# Fitting a helical minibinder to a DUF7674 protein

A phenylalanine on a target helix formed the hub of this site, with a second phenylalanine nearby and aspartates and arginines around them. The target was a DUF7674 domain-containing protein from Bacteroidota, and the binder was an 80-residue minibinder. All the complexes were modelled, so the structures and the binding outcomes drawn from them are predictions, not measurements.

Target sequence: MNTHQAAADITATLPELTHEVSRSINLQNPFALIRILTRYTQKMVQQHNTAMAEKCMTLIGRIYTKGDLMIKHAVEDVFVFSMDRITISCTLSERNHLVKNIPAPLYRVYLKQVYKSGM

Starting binder: MRAVRRFRRLIESLIRFFQASSGRSDEEIDEELRAMFEEHRADLMESLEEVGGMSDEEAEEVYRELEREFERLMRARRRR

Backbone model:
Amino acid sequence: MNTHQAAADITATLPELTHEVSRSINLQNPFALIRILTRYTQKMVQQHNTAMAEKCMTLIGRIYTKGDLMIKHAVEDVFVFSMDRITISCTLSERNHLVKNIPAPLYRVYLKQVYKSGM
Amino acid sequence: MRAVRRFRRLIESLIRFFQASSGRSDEEIDEELRAMFEEHRADLMESLEEVGGMSDEEAEEVYRELEREFERLMRARRRR
Repeated sequence: MNTHQAAADITATLPELTHEVSRSINLQNPFALIRILTRYTQKMVQQHNTAMAEKCMTLIGRIYTKGDLMIKHAVEDVFVFSMDRITISCTLSERNHLVKNIPAPLYRVYLKQVYKSGM
Repeated sequence: MRAVRRFRRLIESLIRFFQASSGRSDEEIDEELRAMFEEHRADLMESLEEVGGMSDEEAEEVYRELEREFERLMRARRRR
């Protein structure tokens, strides 16, 4: 799955993002593309829209799992940077529901520091 | 500060991504990197203030330090 295919999955799943996603910079820059999805996820969580937030997390997980190396890298970096911000307004129950939809490899990246920890 | 460390990782990845770009001048790459850095300003400020508990003034100071670091990294990529 390349950036164009990821953008197509986003717009098919979340048609409300079509206009923003279809801009040319987002079709060629996976970091910009994943930021769009991550910001929308943050908005849904902040509004306590649990159904949409779960849909967004499932989509992020699918894109990470099927994505090429560049997509996987973009998801890791953008998601890891964003996770605390996304979850700051969650109850414990809401947070547990969101975390269960995160692929284990991605969640492990979030839990580890960026630098060489454990040296 | 986890937000700062993770933001640095993101910025380094953006620089590497644009370094691998073909058909663009160094000036075009610098413009795109600056645009991307600026787009993430709100995300970083939210992380520093809402999660990190910083005042607006403290968060702005951290952002300016990261901006200076970003500019040094952009200049360094040109020499490679």

At the start, binder helix 1 lay across the target's Phe81 and Phe31 and paired arginines with its Asp77 and Asp84. Helix 2 presented acidic side chains to target Arg35, Arg39 and Arg85.

## The basic face of helix 1

The first mutant, with lysines in place of Arg9 and Arg16, was less likely to bind than the starting design, by the model. Binder Arg9 had formed a salt bridge with target Asp77, whereas lysine only grazed Asp77 and Gln113. Position 16 made no lasting contact either way, so the likelier cause was the loss of arginine's reach and broad charged group at position 9.

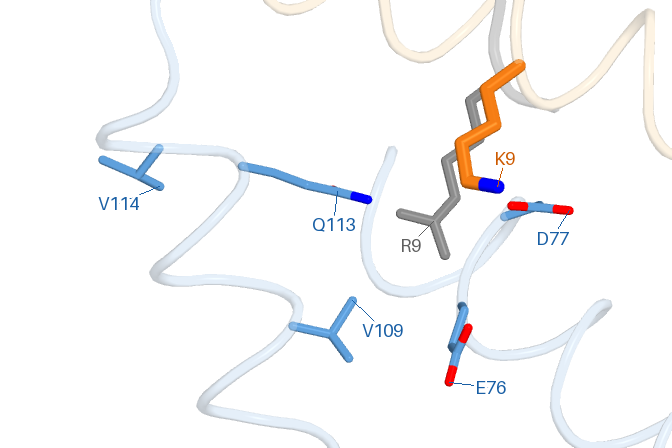
Lysine in place of Arg9 near target Asp77 and Gln113, with the old side chain gray, the new one orange and target residues blue. These views use one predicted model apiece and draw its polar contacts as dashes; the text goes by what most predictions agree on, which may be fewer bonds.

Lysine in place of Arg6, valine in place of Leu14 and aspartate in place of Glu50 made predicted binding far less likely than at the start. Binder Arg6 had rested on target Val80 and Phe81 while pairing with Asp84, and binder Leu14 had touched target Phe31. Shorter side chains may have fallen short of these partners, but the model found no reliable placement to inspect.

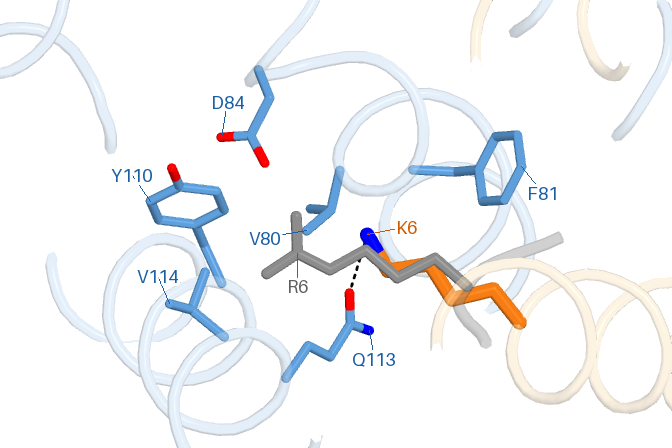
Lysine in place of Arg6, beside target Val80, Phe81 and Asp84.

## The middle of helix 2

With threonine in place of Met36, phenylalanine in place of His40 and asparagine in place of Ser47, the binder was more likely to bind than the start, by the model. Histidine had touched only target Arg35, while phenylalanine also reached Phe31, Val78 and Phe81. Threonine traded methionine's packing for a hydrogen bond to target Asn29, and asparagine lay against target Arg85. Covering more hydrophobic surface plausibly helped, though no edit was tested alone. All three were carried forward.

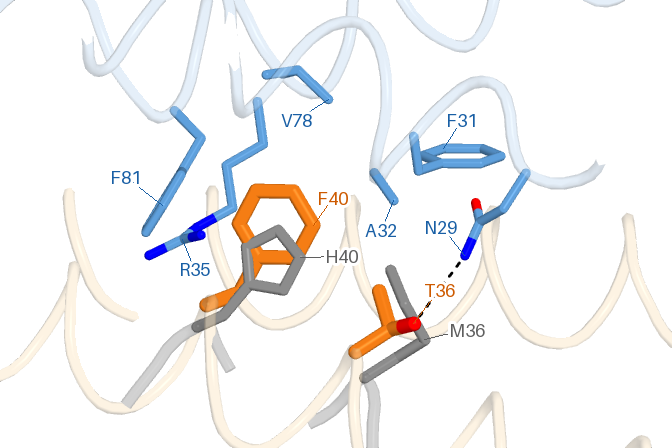
Phenylalanine in place of His40 and threonine in place of Met36, among target Asn29, Phe31, Arg35 and Phe81.

## The charged rim and the end of helix 1

Next came histidine in place of Arg2 and lysine in place of Glu39, which the model judged far less likely to bind than the best design so far. It could not position this mutant with confidence. Binder Arg2 had only skimmed the target, but Glu39 had paired with target Arg35, so lysine may have turned an attraction into a repulsion.

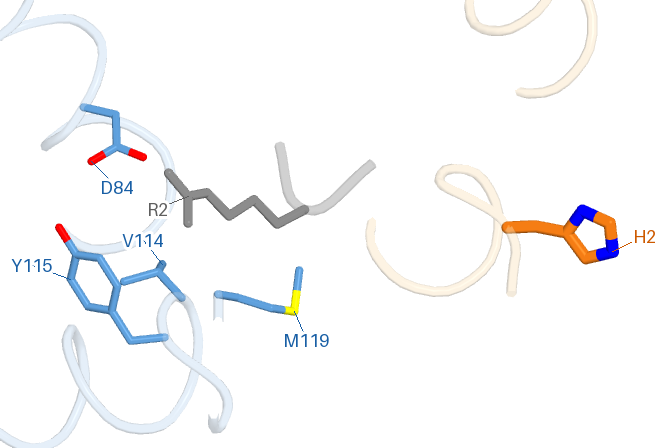
Histidine in place of Arg2, overlaid on the earlier pose near target Asp84 and Val114.

Aspartate in place of Arg6, together with arginine in place of Phe17, left the binder far less likely to bind in the model. No dependable complex emerged. Judging from the earlier pose, aspartate would have faced the like charge of target Asp84, and arginine would have brought a charge onto the target's nonpolar Pro30, Phe31 and Met70.

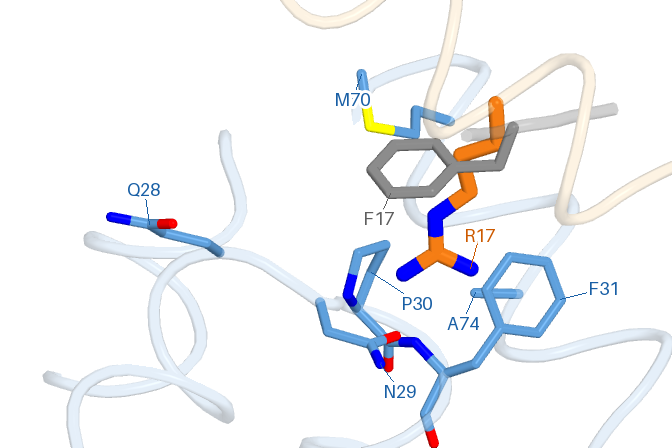
Arginine in place of Phe17, overlaid on the earlier pose near target Pro30, Phe31 and Met70.

For asparagine in place of Phe18 and histidine in place of Arg24, binding was predicted to be far less likely. The phenylalanine's contact with target Asn29 vanished, and the histidine only brushed target Asn26. The binder also shifted, pulling its Arg6 off target Val80 and Asp84 and its Phe7 off target Phe81. The ring at position 18 may have helped to seat the whole helix.

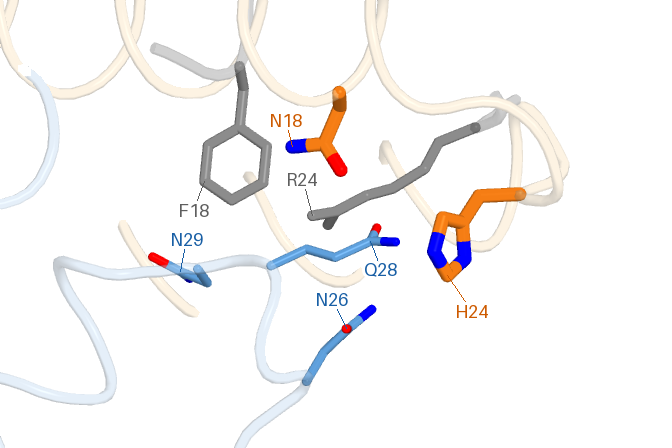
Histidine in place of Arg24 and asparagine in place of Phe18, near target Asn26, Gln28 and Asn29.

## Along the target helix from Asp77 to Ile88

Leucines in place of Arg6 and Glu50 made binding more likely, by the model, and both joined the best design so far. Binder Leu6 gave up the salt bridge to target Asp84 but still covered Val80 and Phe81 and added Gln113, suggesting that a nonpolar side chain could serve there. Position 50 hardly met target Ile88 before or after, though removing its charge may also have mattered.

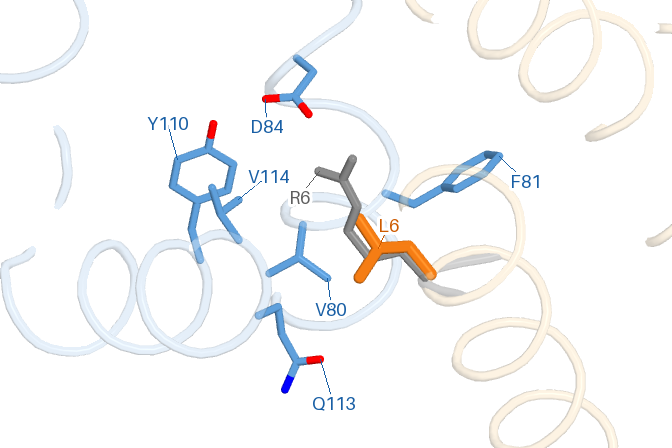
Leucine in place of Arg6, with target Val80, Phe81, Asp84 and Gln113.

A mutant carrying valine in place of Arg9, lysine in place of Ser13 and threonine in place of Glu46 was far less likely to bind, by the model. The old arginine and serine had both gripped target Asp77, and the glutamate had engaged target Arg39, Gln42 and Arg85. Valine and threonine probably could not replace those polar links, and lysine may have crowded the serine's niche, but the pose was too uncertain to tell.

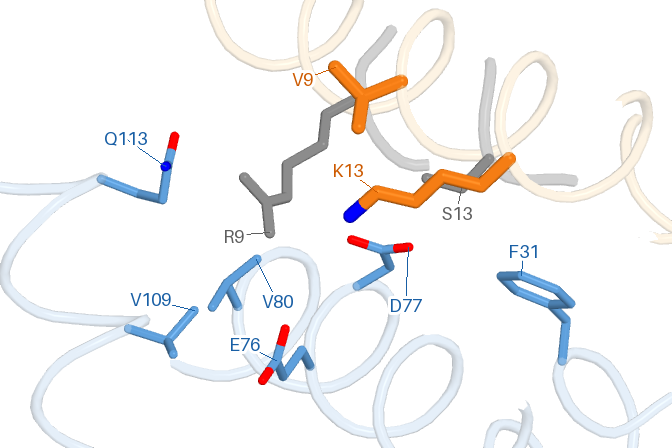
Lysine in place of Ser13 and valine in place of Arg9, overlaid on the earlier pose near target Phe31 and Asp77.

Glycine in place of Leu6, asparagine in place of Glu32 and aspartate in place of Asn47 lowered the predicted likelihood of binding. Glycine, which also tends to loosen helices, lost nearly all of leucine's packing. Aspartate gained a salt bridge to target Arg85 but dropped asparagine's hydrogen bond to the target's Phe81 backbone. Position 32 had made only faint contact, so the losses around target Phe81 seemed the better explanation.

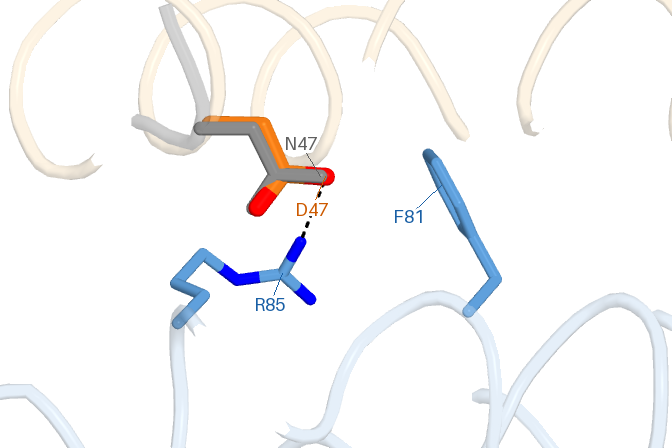
Aspartate in place of Asn47, beside target Phe81 and Arg85.

Given leucine in place of Val51 and glutamine in place of Leu66, the model found the binder more likely to bind, and both edits were kept. Valine had touched target Asp84, Arg85 and Ile88, and leucine retained Asp84 and Ile88. Position 66, on helix 3, stayed off the target. Binder Leu10 exchanged target Phe31 for Val78, but the contacts did not clearly explain the gain.

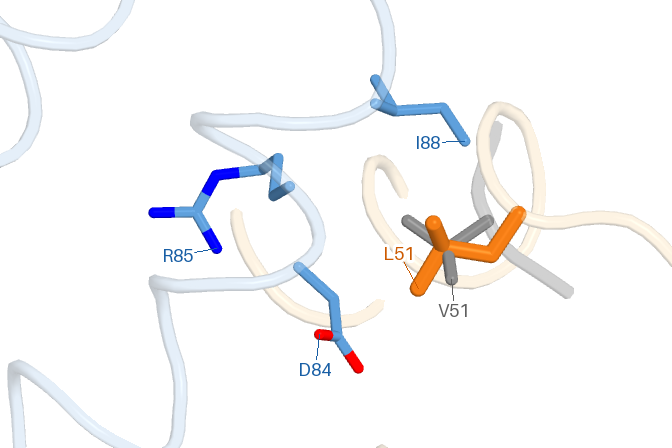
Leucine in place of Val51, beside target Asp84, Arg85 and Ile88.

## Both ends of helix 1

Lysine in place of Arg2, isoleucine in place of Leu14 and glutamine in place of Ser21 gave a mutant about as likely to bind as the best design so far, by the model. Lysine preserved the salt bridge to target Asp84 and the contact with Val114. Isoleucine still met target Phe31, and binder position 21 remained unengaged.

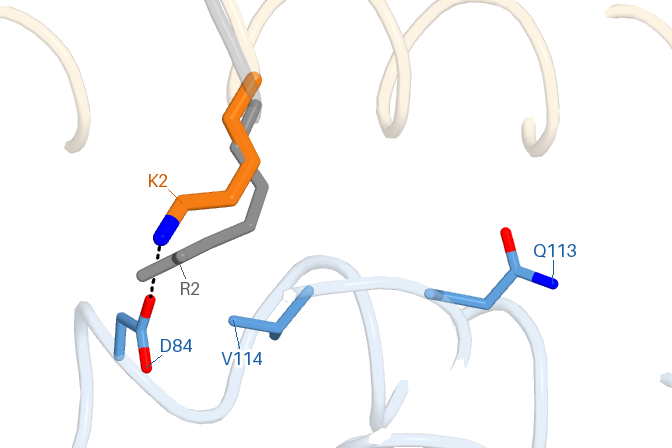
Lysine in place of Arg2, near target Asp84, Gln113 and Val114.

When lysine in place of Arg2 came with tryptophan in place of Phe18 and leucine in place of Glu39, predicted binding became far less likely. Tryptophan added a hydrogen bond to the backbone of target Gln28. However, leucine could not pair with the charge of target Arg35, and the lysine now sat away from target Asp84. Since that lysine had just been tolerated, suspicion fell on its companions or on the combination.

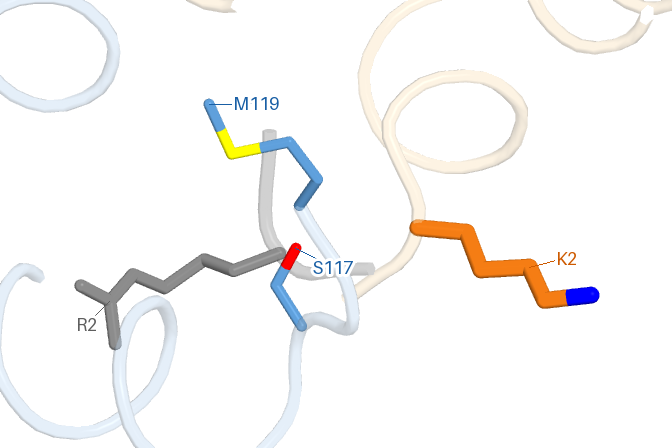
Lysine in place of Arg2 near target Ser117 and Met119, with the old binder overlaid on the new pose.

## The periphery and the aromatic core

Valine in place of Leu33 and histidine in place of Arg79 left the modelled likelihood of binding essentially unchanged. Neither position, one in helix 2 and one in the binder's tail, held on to the target before or after.

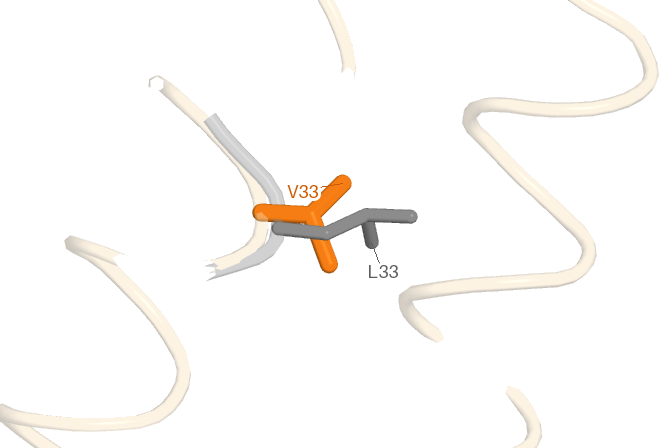
Valine in place of Leu33, with no target residue close enough to draw.

With isoleucine in place of Phe7 and phenylalanine in place of Leu50, the design was far less likely to bind, by the model. Isoleucine still touched target Phe81, and the new ring settled on target Ile88. Elsewhere, binder Arg5 lost its hydrogen bonding to target Gln113, and binder Leu10 moved from target Val78 to Phe31. Either change of shape may have disturbed the seating of helix 1.

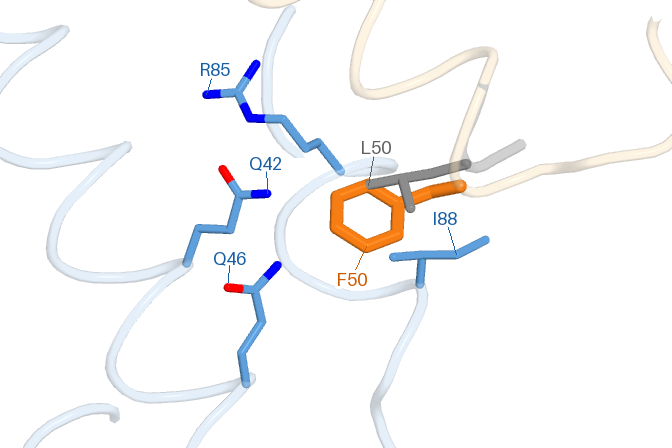
Phenylalanine in place of Leu50, near target Gln42, Gln46, Arg85 and Ile88.

Isoleucines in place of Leu14 and Glu49, plus leucine in place of Arg24, made no clear difference to predicted binding. Position 14 again kept target Phe31, and position 49 stayed clear of the interface. The binder's loop lost its hydrogen bond to the backbone of target Leu27, suggesting that this link was dispensable.

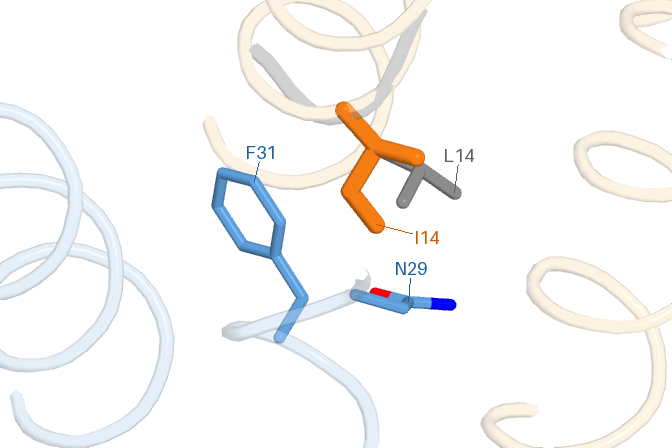
Isoleucine in place of Leu14, beside target Asn29 and Phe31.

Another mutant combined leucine in place of Arg24, tyrosine in place of Phe40 and serine in place of Asn47, and the model rated it about equally likely to bind. Tyrosine kept the ring's packing and added a hydrogen bond to the backbone of target Phe31. Serine bonded to target Arg85 but not to the Phe81 backbone, and leucine leaned on target Leu27. Small gains and losses may have cancelled.

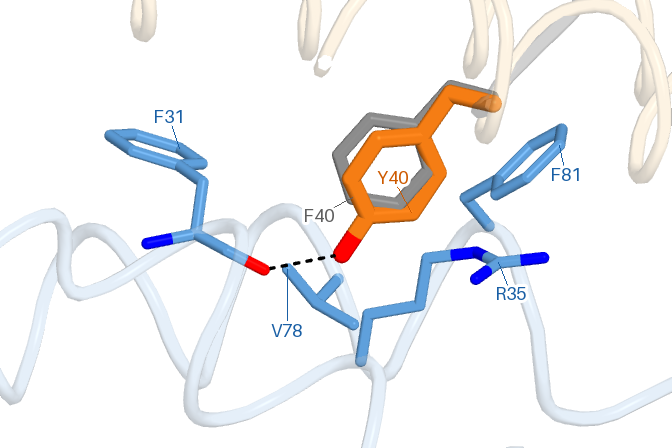
Tyrosine in place of Phe40, among target Phe31, Arg35, Val78 and Phe81.

## The outer surface and the arginine cluster

After serine in place of Ala20 and leucine in place of Glu38, the computed chance of binding was much the same. Neither position made sustained contact with the target, which probably left room for changes in polarity.

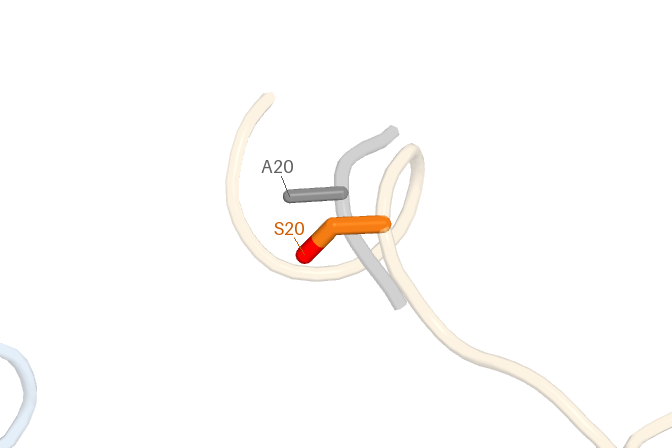
Serine in place of Ala20, with no target residue near enough to show.

Methionine in place of Leu6 and threonine in place of Asp43 made the binder less likely to bind, by the model. Methionine met the same target residues as leucine. Aspartate, however, had formed salt bridges with target Arg35, Arg39 and Arg85, and threonine offered only packing and a hydrogen bond to Arg35. Removing the negative charge from that cluster was the more plausible cause.

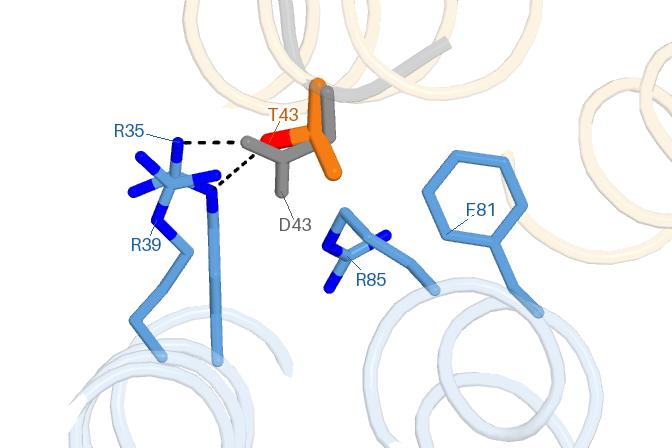
Threonine in place of Asp43, with target Arg35, Arg39, Phe81 and Arg85.

## The whole interface

The best design overall differed from the start by binder Leu6, Thr36, Phe40, Asn47, Leu50, Leu51 and Gln66. By the model, it was far more likely to bind than the starting design.

Final binder: MRAVRLFRRLIESLIRFFQASSGRSDEEIDEELRATFEEFRADLMENLELLGGMSDEEAEEVYREQEREFERLMRARRRR

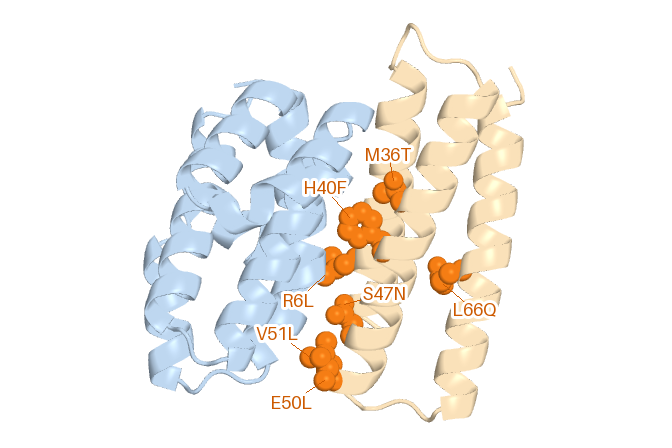
The final complex, with the target pale blue, the binder pale orange and side chains that differ from the start as orange spheres.

The predictions favored a hydrophobic cover over target Phe31 and Phe81. On the binder, that meant phenylalanine or tyrosine at 40, phenylalanines at 7 and 17, leucines at 6 and 10, and leucine or isoleucine at 14. At the edges, binder Phe18 met target Asn29 and binder Leu51 met target Ile88.

Around that core, the favored designs matched the target's charges. Binder Arg9 and the small Ser13 held target Asp77, and a basic residue at binder position 2 faced target Asp84. The binder's acidic Glu39, Asp43 and Glu46 answered the target's Arg35, Arg39 and Arg85.

Because the edits came in groups, these individual preferences remain inferences. The predictions argued against removing those acids, shortening binder Arg9, replacing the helix 1 phenylalanines, or putting glycine or aspartate at position 6. They also showed that a new contact at the rim did not guarantee a better design.